The binder covers a surface formed mainly by β-strands on a LytTR family DNA-binding domain-containing protein from Prevotellaceae. Aromatic and aliphatic side chains make up a hydrophobic patch there, accompanied by acidic and basic residues on the strands and nearby loops.

Target sequence: MKQDELLDFGEDSRQSPYVARDGFFVKTDEKWEKVRYDEILWVRAFENGSVMFLTDERSLMVNHRLWRIEEMLQEHKNFVRINRSEIVNLDAVDGFEGNCYYIGKNPLYATGDYRQRMEGVFVKAKQQ

Starting binder sequence: SLSKKEKLKVVKALIKEALKDKPDIKLIKKYIKKILNGTKNPKIIRTGKKILKTNNPPIILFLLQNLERIIERVSPAEDASQ

A model of the two together, with the target as the first chain:
Amino acid sequence: MKQDELLDFGEDSRQSPYVARDGFFVKTDEKWEKVRYDEILWVRAFENGSVMFLTDERSLMVNHRLWRIEEMLQEHKNFVRINRSEIVNLDAVDGFEGNCYYIGKNPLYATGDYRQRMEGVFVKAKQQ
Amino acid sequence: SLSKKEKLKVVKALIKEALKDKPDIKLIKKYIKKILNGTKNPKIIRTGKKILKTNNPPIILFLLQNLERIIERVSPAEDASQ
């Protein structure tokens, strides 16, 4: 009995592109750059692309619209789109009040239909 | 109009302002208009106009840093011709 035809060697077993565990590549004007999930603090739509605000006060203009960035982040539940213009990393939020979420000194507002995505999202210390 | 050196001095001061907890956005835009006055370099004009269109402080800081880099690249020949 010959080996099963399902074990056809040598042809077109081309794999899907490698998906890095710690980040993904984004296109800037100059090149494809890797961004790591743990360095992304928030992302804001800007013109035909987005600005990614990173750790260590870095920022990066990327040639991807916000919905495309949201798609790249969808398996990482710490990233939440909070309004038409912004995706936040919940791990970067330092405080909140009402619909306002702070990353450092930056107030970010959950608005419109996105607002409910942030309801009850954080564990809070019990009040007395 | 402002020389390259004068534009750089202004932009560096505006970056300091943009880094404050509560930046004076009207002041930043006032000085951006001064930088744009008489300026012919299209990259400076485009970036300055983007700053004038937004009130978001992190975006303004990002654009000011870009503007600084653009002005730094102005050649001596181009600066002299303005």

In the starting design, binder helix 4 lays P58, I59, F62 and L63 across target W42, R44, F46, V51, F53 and M61. Binder N56 rests against target R44, and binder K50 forms a salt bridge with target E47. All structures and binding changes described here are computed, not measured.

Each candidate is made from, and compared with, the parent sequence, meaning the best design up to that point. Residues belong to the binder unless labelled as the target's.

## Candidate 1: N56T and F62I

Relative to the parent sequence, N56T with F62I is predicted to bind far worse. In the parent, loop residue N56 lies against target R44, and F62 in helix 4 covers target V51 and M61. The candidate cannot be placed reliably on the target, so its contacts are unknown. Both new side chains are β-branched and may fit the local backbone poorly, but their effects cannot be separated.

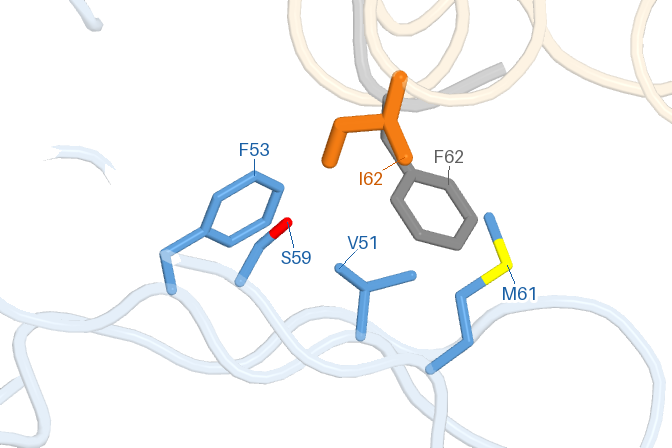
F62I is shown near target V51, F53, S59 and M61, with the old side chain gray, the new one orange and target residues blue. Only one of the repeated predictions is pictured each time, with dashes for its possible hydrogen bonds; only those that persist from model to model count as bonds in the text.

## Candidate 2: N56I and P58L

The N56I/P58L variant is expected to bind the target far worse. P58, at the start of helix 4, normally sits against target W42 and F53, while N56 meets target R44. No dependable binding geometry emerges for the variant. Removing the compact proline ring could be responsible, as could placing a wholly nonpolar residue beside the arginine.

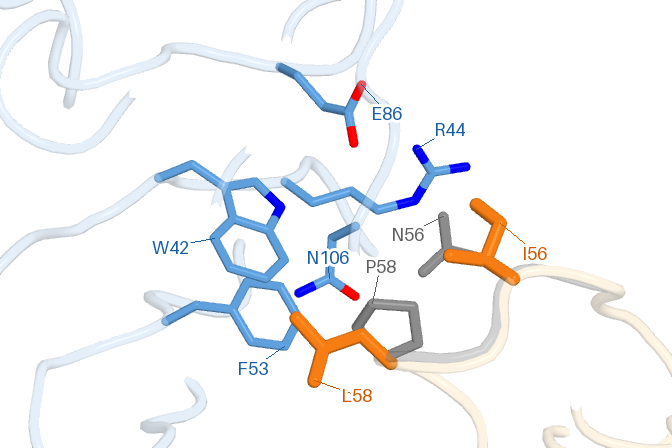
P58L and N56I are overlaid on the parent's pose, near target W42, R44, F53, E86 and N106.

## Candidate 3: L27A and N37D

The computed verdict on L27A with N37D is essentially unchanged binding. Position 27 in helix 2 and position 37 in a loop make no persistent contact with the target before or after replacement. This probably explains why a shorter side chain and an added charge are tolerated together. Neither is carried forward.

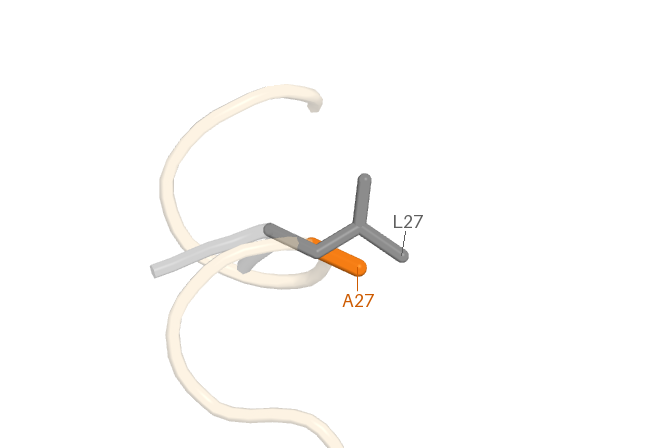
L27A is shown with no target residue near enough to draw.

## Candidate 4: I59N and F62I

For the I59N/F62I variant, predicted binding deteriorates sharply. The parent's I59 lies among target R44, F46, V51 and F53, and F62 extends this helix 4 face toward target M61. The variant has no reliably modelled position on the target. Burying an asparagine amide in a largely nonpolar site is a plausible cost, although F62I, shared with candidate 1, may also contribute.

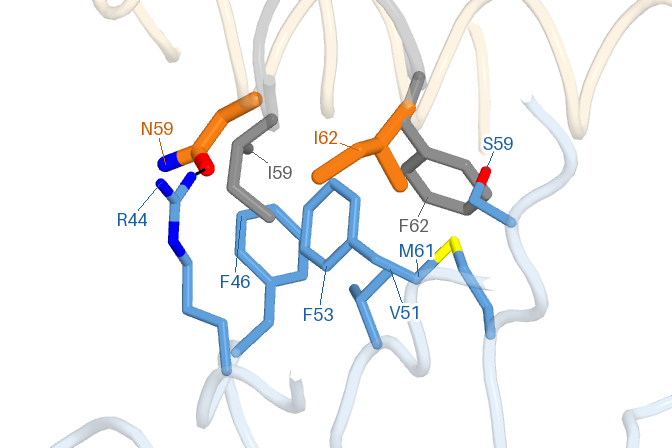
F62I and I59N are shown with target R44, F46, V51, F53, S59 and M61.

## Candidate 5: P58L

Compared with the parent sequence, P58L alone is predicted to bind far worse. Proline fits against target W42 and F53, whereas leucine leaves the complex without a trustworthy arrangement. This replacement is therefore sufficient for a large loss, without the N56I of candidate 2. Proline stacks well on aromatic rings and suits the first turn of a helix, and leucine may serve neither role as well.

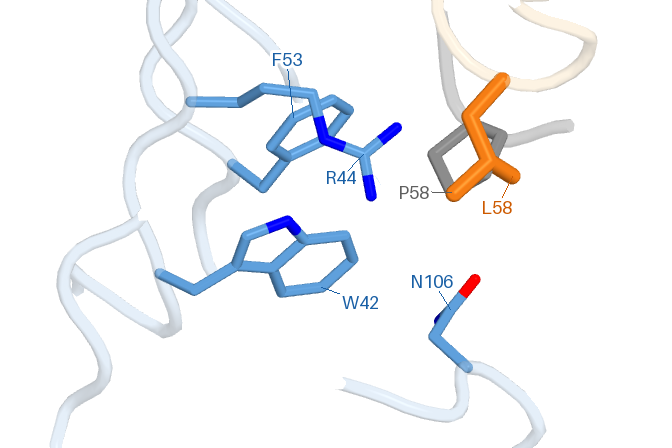
P58L is shown with target W42, R44, F53 and N106.

## Candidate 6: N56D

The N56D variant is modelled as binding the target better. Where asparagine simply rests against target R44, aspartate forms a salt bridge with it. The two side chains are nearly the same size, so the gain likely comes from complementary charge, which apparently outweighs the loss of contact between I59 and target F53. This candidate becomes the parent sequence.

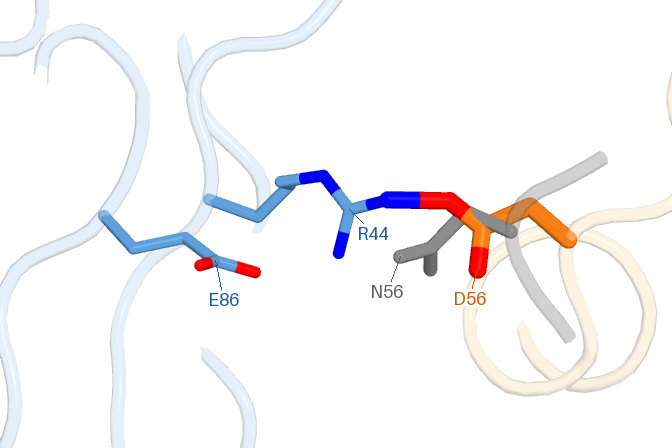
N56D is shown with target R44 and E86.

## Candidate 7: D56N and I59M

The prediction for D56N with I59M is reduced binding. Restoring asparagine turns the salt bridge with target R44 back into simple packing. Methionine keeps the contacts of I59 with target R44 and F46 and also reaches target V51 and F53, while L19 and K20 gain backbone hydrogen bonds to target K105. These additions seem not to repay the lost charge pair, though methionine may carry a cost of its own. The parent is retained.

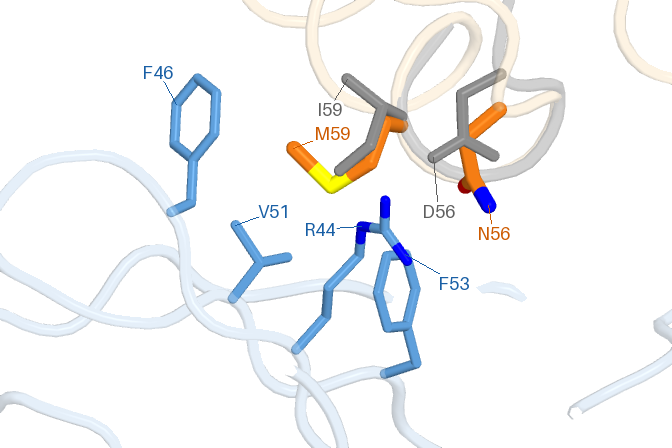
I59M and D56N are shown with target R44, F46, V51 and F53.

## Candidate 8: I59W

For the I59W variant, binding is expected to deteriorate greatly. Isoleucine sits against target R44 and F46 in the parent, but with tryptophan the binder's placement becomes uncertain. The rigid indole is probably too large for the space between helix 4 and the target strands, suggesting that hydrophobicity alone is insufficient here.

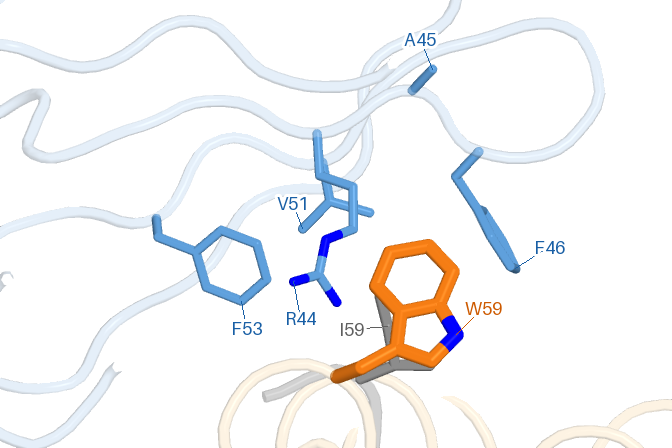
I59W is shown with target R44, A45, F46, V51 and F53.

## Candidate 9: L19K and F62G

Relative to the parent sequence, L19K with F62G is predicted to bind better. In helix 1, L19 only grazes target E57 and K105, whereas lysine lies along target E57 and forms a salt bridge with it. In helix 4, glycine gives up the phenylalanine's packing against target F46, V51 and M61, leaving only marginal contact.

Neighbouring residues engage further: L63 reaches target M61, and Q65 meets target R58 and hydrogen-bonds to the backbone of target S59. Removing the ring may let the helix settle against the strands, but the gain cannot be assigned to either replacement alone. Both are carried forward.

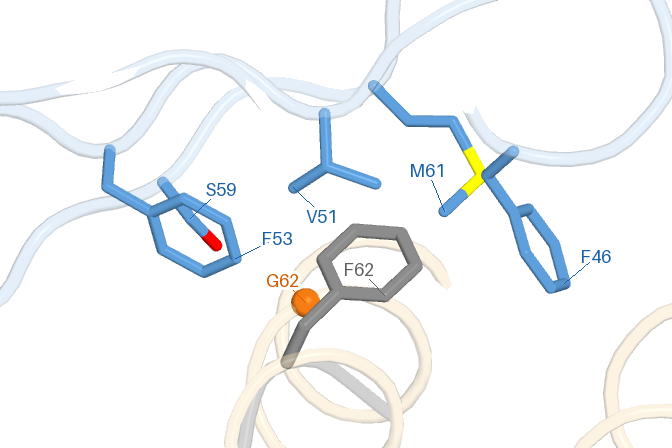
F62G is shown with target F46, V51, F53, S59 and M61.

## Candidate 10: L63P

The L63P variant is computed to bind the target far worse. L63 contacts target F46 and M61 in the parent, and no credible complex is obtained with proline. Unlike position 58, this site lies within helix 4, where proline removes a backbone hydrogen bond. It probably distorts the helix while also taking away the leucine's hydrophobic surface.

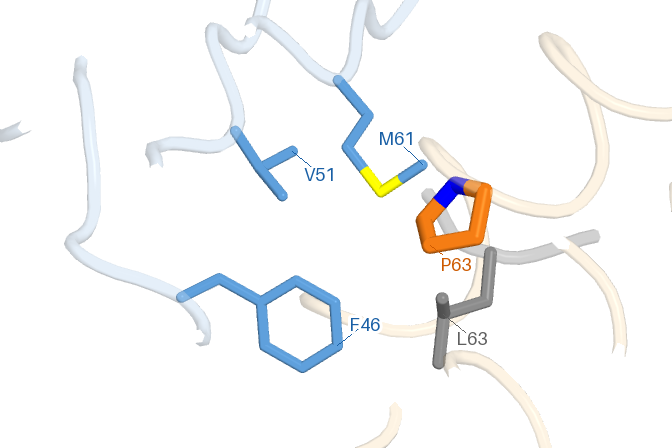
L63P is shown with target F46, V51 and M61.

## Candidate 11: D21Y and G62A

The modelled verdict on D21Y with G62A is improved binding. At loop position 21, tyrosine stays against target K105 but gives up the aspartate's salt bridge. At position 62, alanine turns a glancing approach to target V51 into packing. Contacts of I59 with target R44 and of Q65 with target R58 are lost.

Alanine may fill a small gap and stabilize helix 4 better than glycine, and the tyrosine ring may suit the lysine's aliphatic stem. Their shares are unresolved, and both enter the parent sequence.

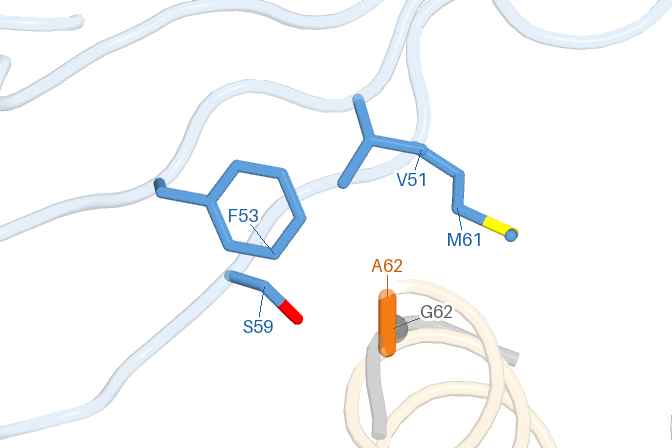
G62A is shown with target V51, F53, S59 and M61.

## Candidate 12: R69V

For the R69V variant, predicted binding weakens. R69, farther along helix 4, forms a salt bridge with target E33, whereas the short, uncharged valine makes no lasting contact. Loss of that pair is the likely cause, implying that the useful interface extends beyond the hydrophobic patch. R69 is kept.

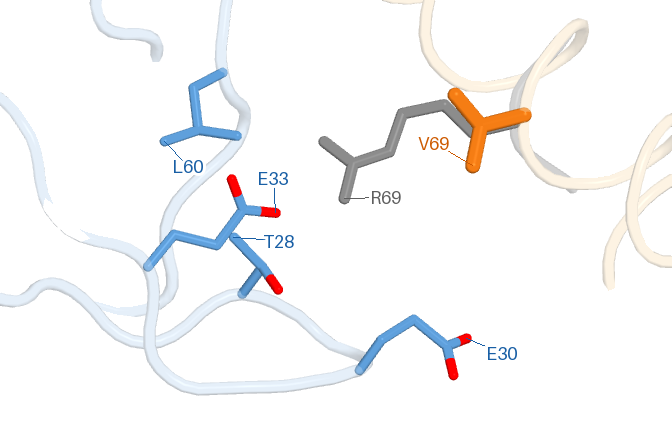
R69V is shown with target T28, E30, E33 and L60.

## Candidate 13: Q65R and N66A

Against the parent sequence, Q65R with N66A is expected to bind far worse. Q65 in helix 4 hydrogen-bonds to the backbone of target E57 and S59 and to the serine's side chain. Arginine keeps the backbone bond to target E57 and adds packing and a salt bridge there, but loses the bonds to target S59. K19 also ceases to pack against target E57, and alanine retains little of the contact between N66 and target M61. The new charge pair appears a poor exchange, although either replacement could dominate the loss.

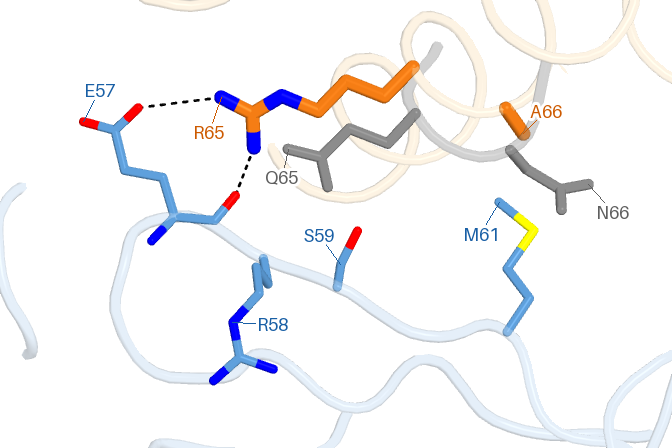
Q65R and N66A are shown with target E57, R58, S59 and M61.

## Candidate 14: K20S and L61P

The K20S/L61P variant is predicted to bind the target worse. Loop residue 20 loses its backbone hydrogen bond to target K105, as does A18, and Y21 no longer rests on that lysine. K19 gains a hydrogen bond to the backbone of target E57. Position 61 remains peripheral, brushing target E57 as leucine and target S59 as proline. Since serine could make the same backbone bond as lysine, the loop has probably shifted, either through K20S itself or through proline disturbing helix 4.

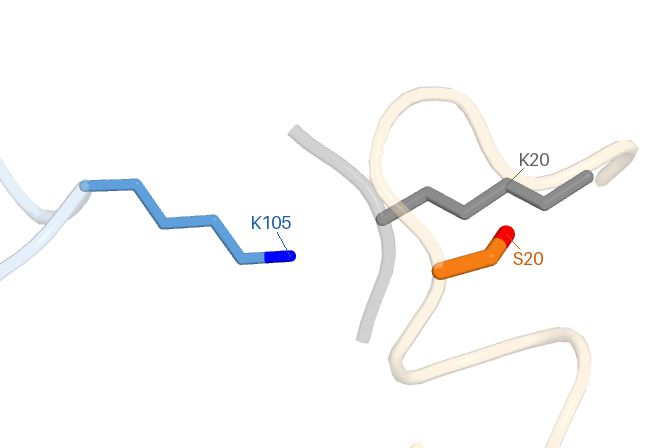
K20S is shown with target K105.

## Candidate 15: K50T and L63F

The computed verdict on K50T with L63F is greatly reduced binding. In helix 3, threonine trades the lysine's salt bridge with target E47 for contact with target F46. Phenylalanine at 63 meets target F46 and M61, as leucine does, yet Q65 loses its bond to the backbone of target S59 and R73 its packing against target E30. The larger ring may displace helix 4 and compound the lost charge pair, but neither effect is isolated.

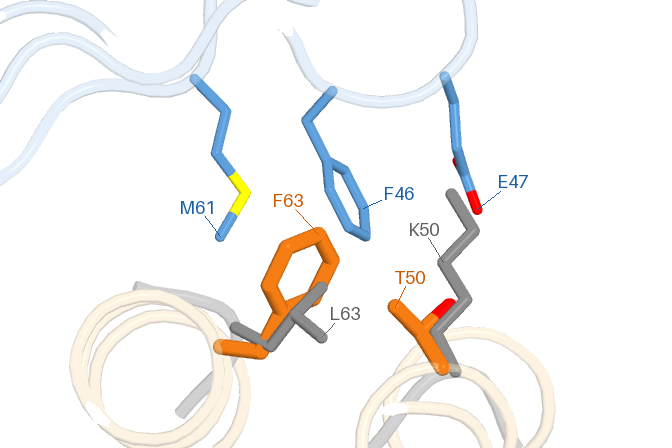
L63F and K50T are shown with target F46, E47 and M61.

## Candidate 16: Y21G and K50R

For the Y21G/K50R variant, modelled binding deteriorates. Glycine scarcely reaches target K105, and the backbone hydrogen bonds from A18 and K20 to that residue disappear. Arginine preserves the salt bridge with target E47 but not the lysine's packing. A more flexible loop at position 21 is a reasonable explanation, though K50R may contribute.

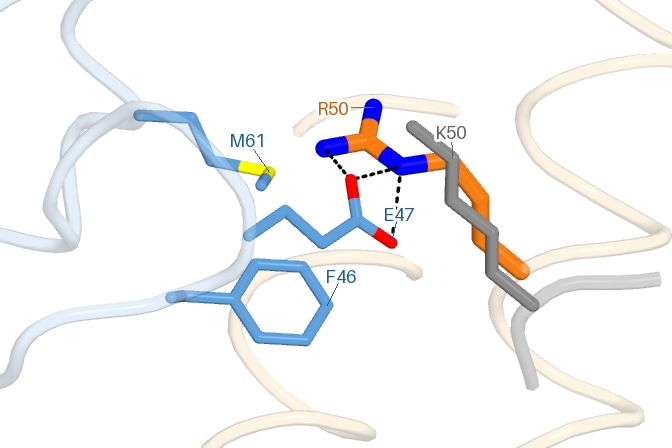
K50R is shown with target F46, E47 and M61.

## Candidate 17: Q65E

Relative to the parent sequence, Q65E is predicted to bind far worse. Glutamate maintains the hydrogen bonds to target S59 but loses the one to the backbone of target E57. Although similar to glutamine in shape, it lacks the amide that can donate to a backbone carbonyl. It also brings negative charge near target E57, which may help explain the size of the loss.

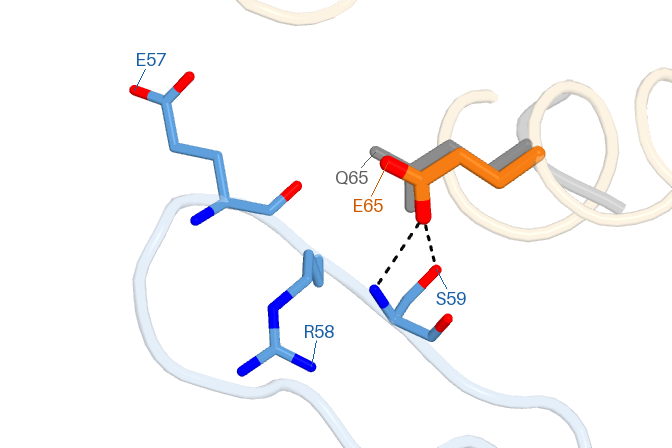
Q65E is shown with target E57, R58 and S59.

## Candidate 18: N41D

The N41D variant is expected to bind the target about as well as the parent sequence. Neither residue at this loop position engages the target consistently. Unlike the same replacement at position 56, it gives the new charge no target partner, and it is not adopted.

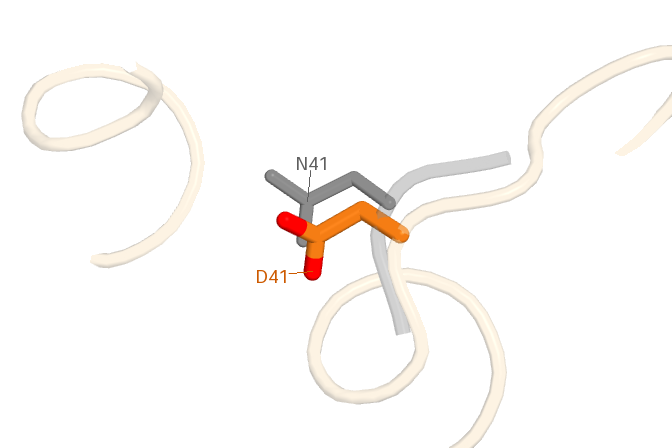
N41D is shown with no target residue within drawing range.

## Overall best design

Candidate 11 is the best design and is predicted to bind far better than the start, with a confidently modelled interface. It differs from the starting sequence by L19K, D21Y, N56D and F62A.

Final binder sequence: SLSKKEKLKVVKALIKEAKKYKPDIKLIKKYIKKILNGTKNPKIIRTGKKILKTNDPPIILALLQNLERIIERVSPAEDASQ

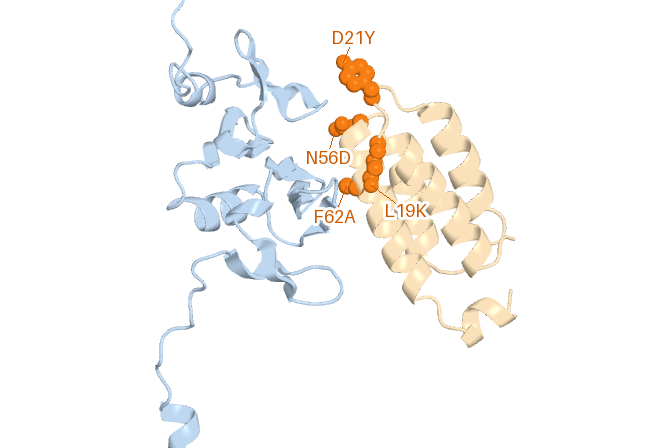
The whole final complex is shown with the target pale blue, the binder pale orange and side chains that differ from the start as orange spheres.

## What the predictions favor

Helix 4 carries most of the interface, and the predictions favor modestly sized nonpolar residues along it: P58 against target W42 and F53, I59 against target F46, A62 against target V51, and L63 against target F46 and M61. Beside these, position 65 is best served by a neutral amide that hydrogen-bonds to target E57 and S59, while N66 adds contact with target M61.

Around this core, they favor complementary charges, most clearly D56 with target R44 and R69 with target E33. K50 with target E47, R73 with target E30 and K19 beside target E57 fit the pattern, although none is tested alone. Target K105 is held by the backbone of A18 and K20 and by packing from Y21.

Single replacements argue against leucine at 58, tryptophan at 59, proline at 63, glutamate at 65 and valine at 69. Paired replacements suggest, less firmly, avoiding a polar residue at 59, aromatic bulk at 62 or 63, arginine at 65, and changes that loosen the binder's loop beside target K105.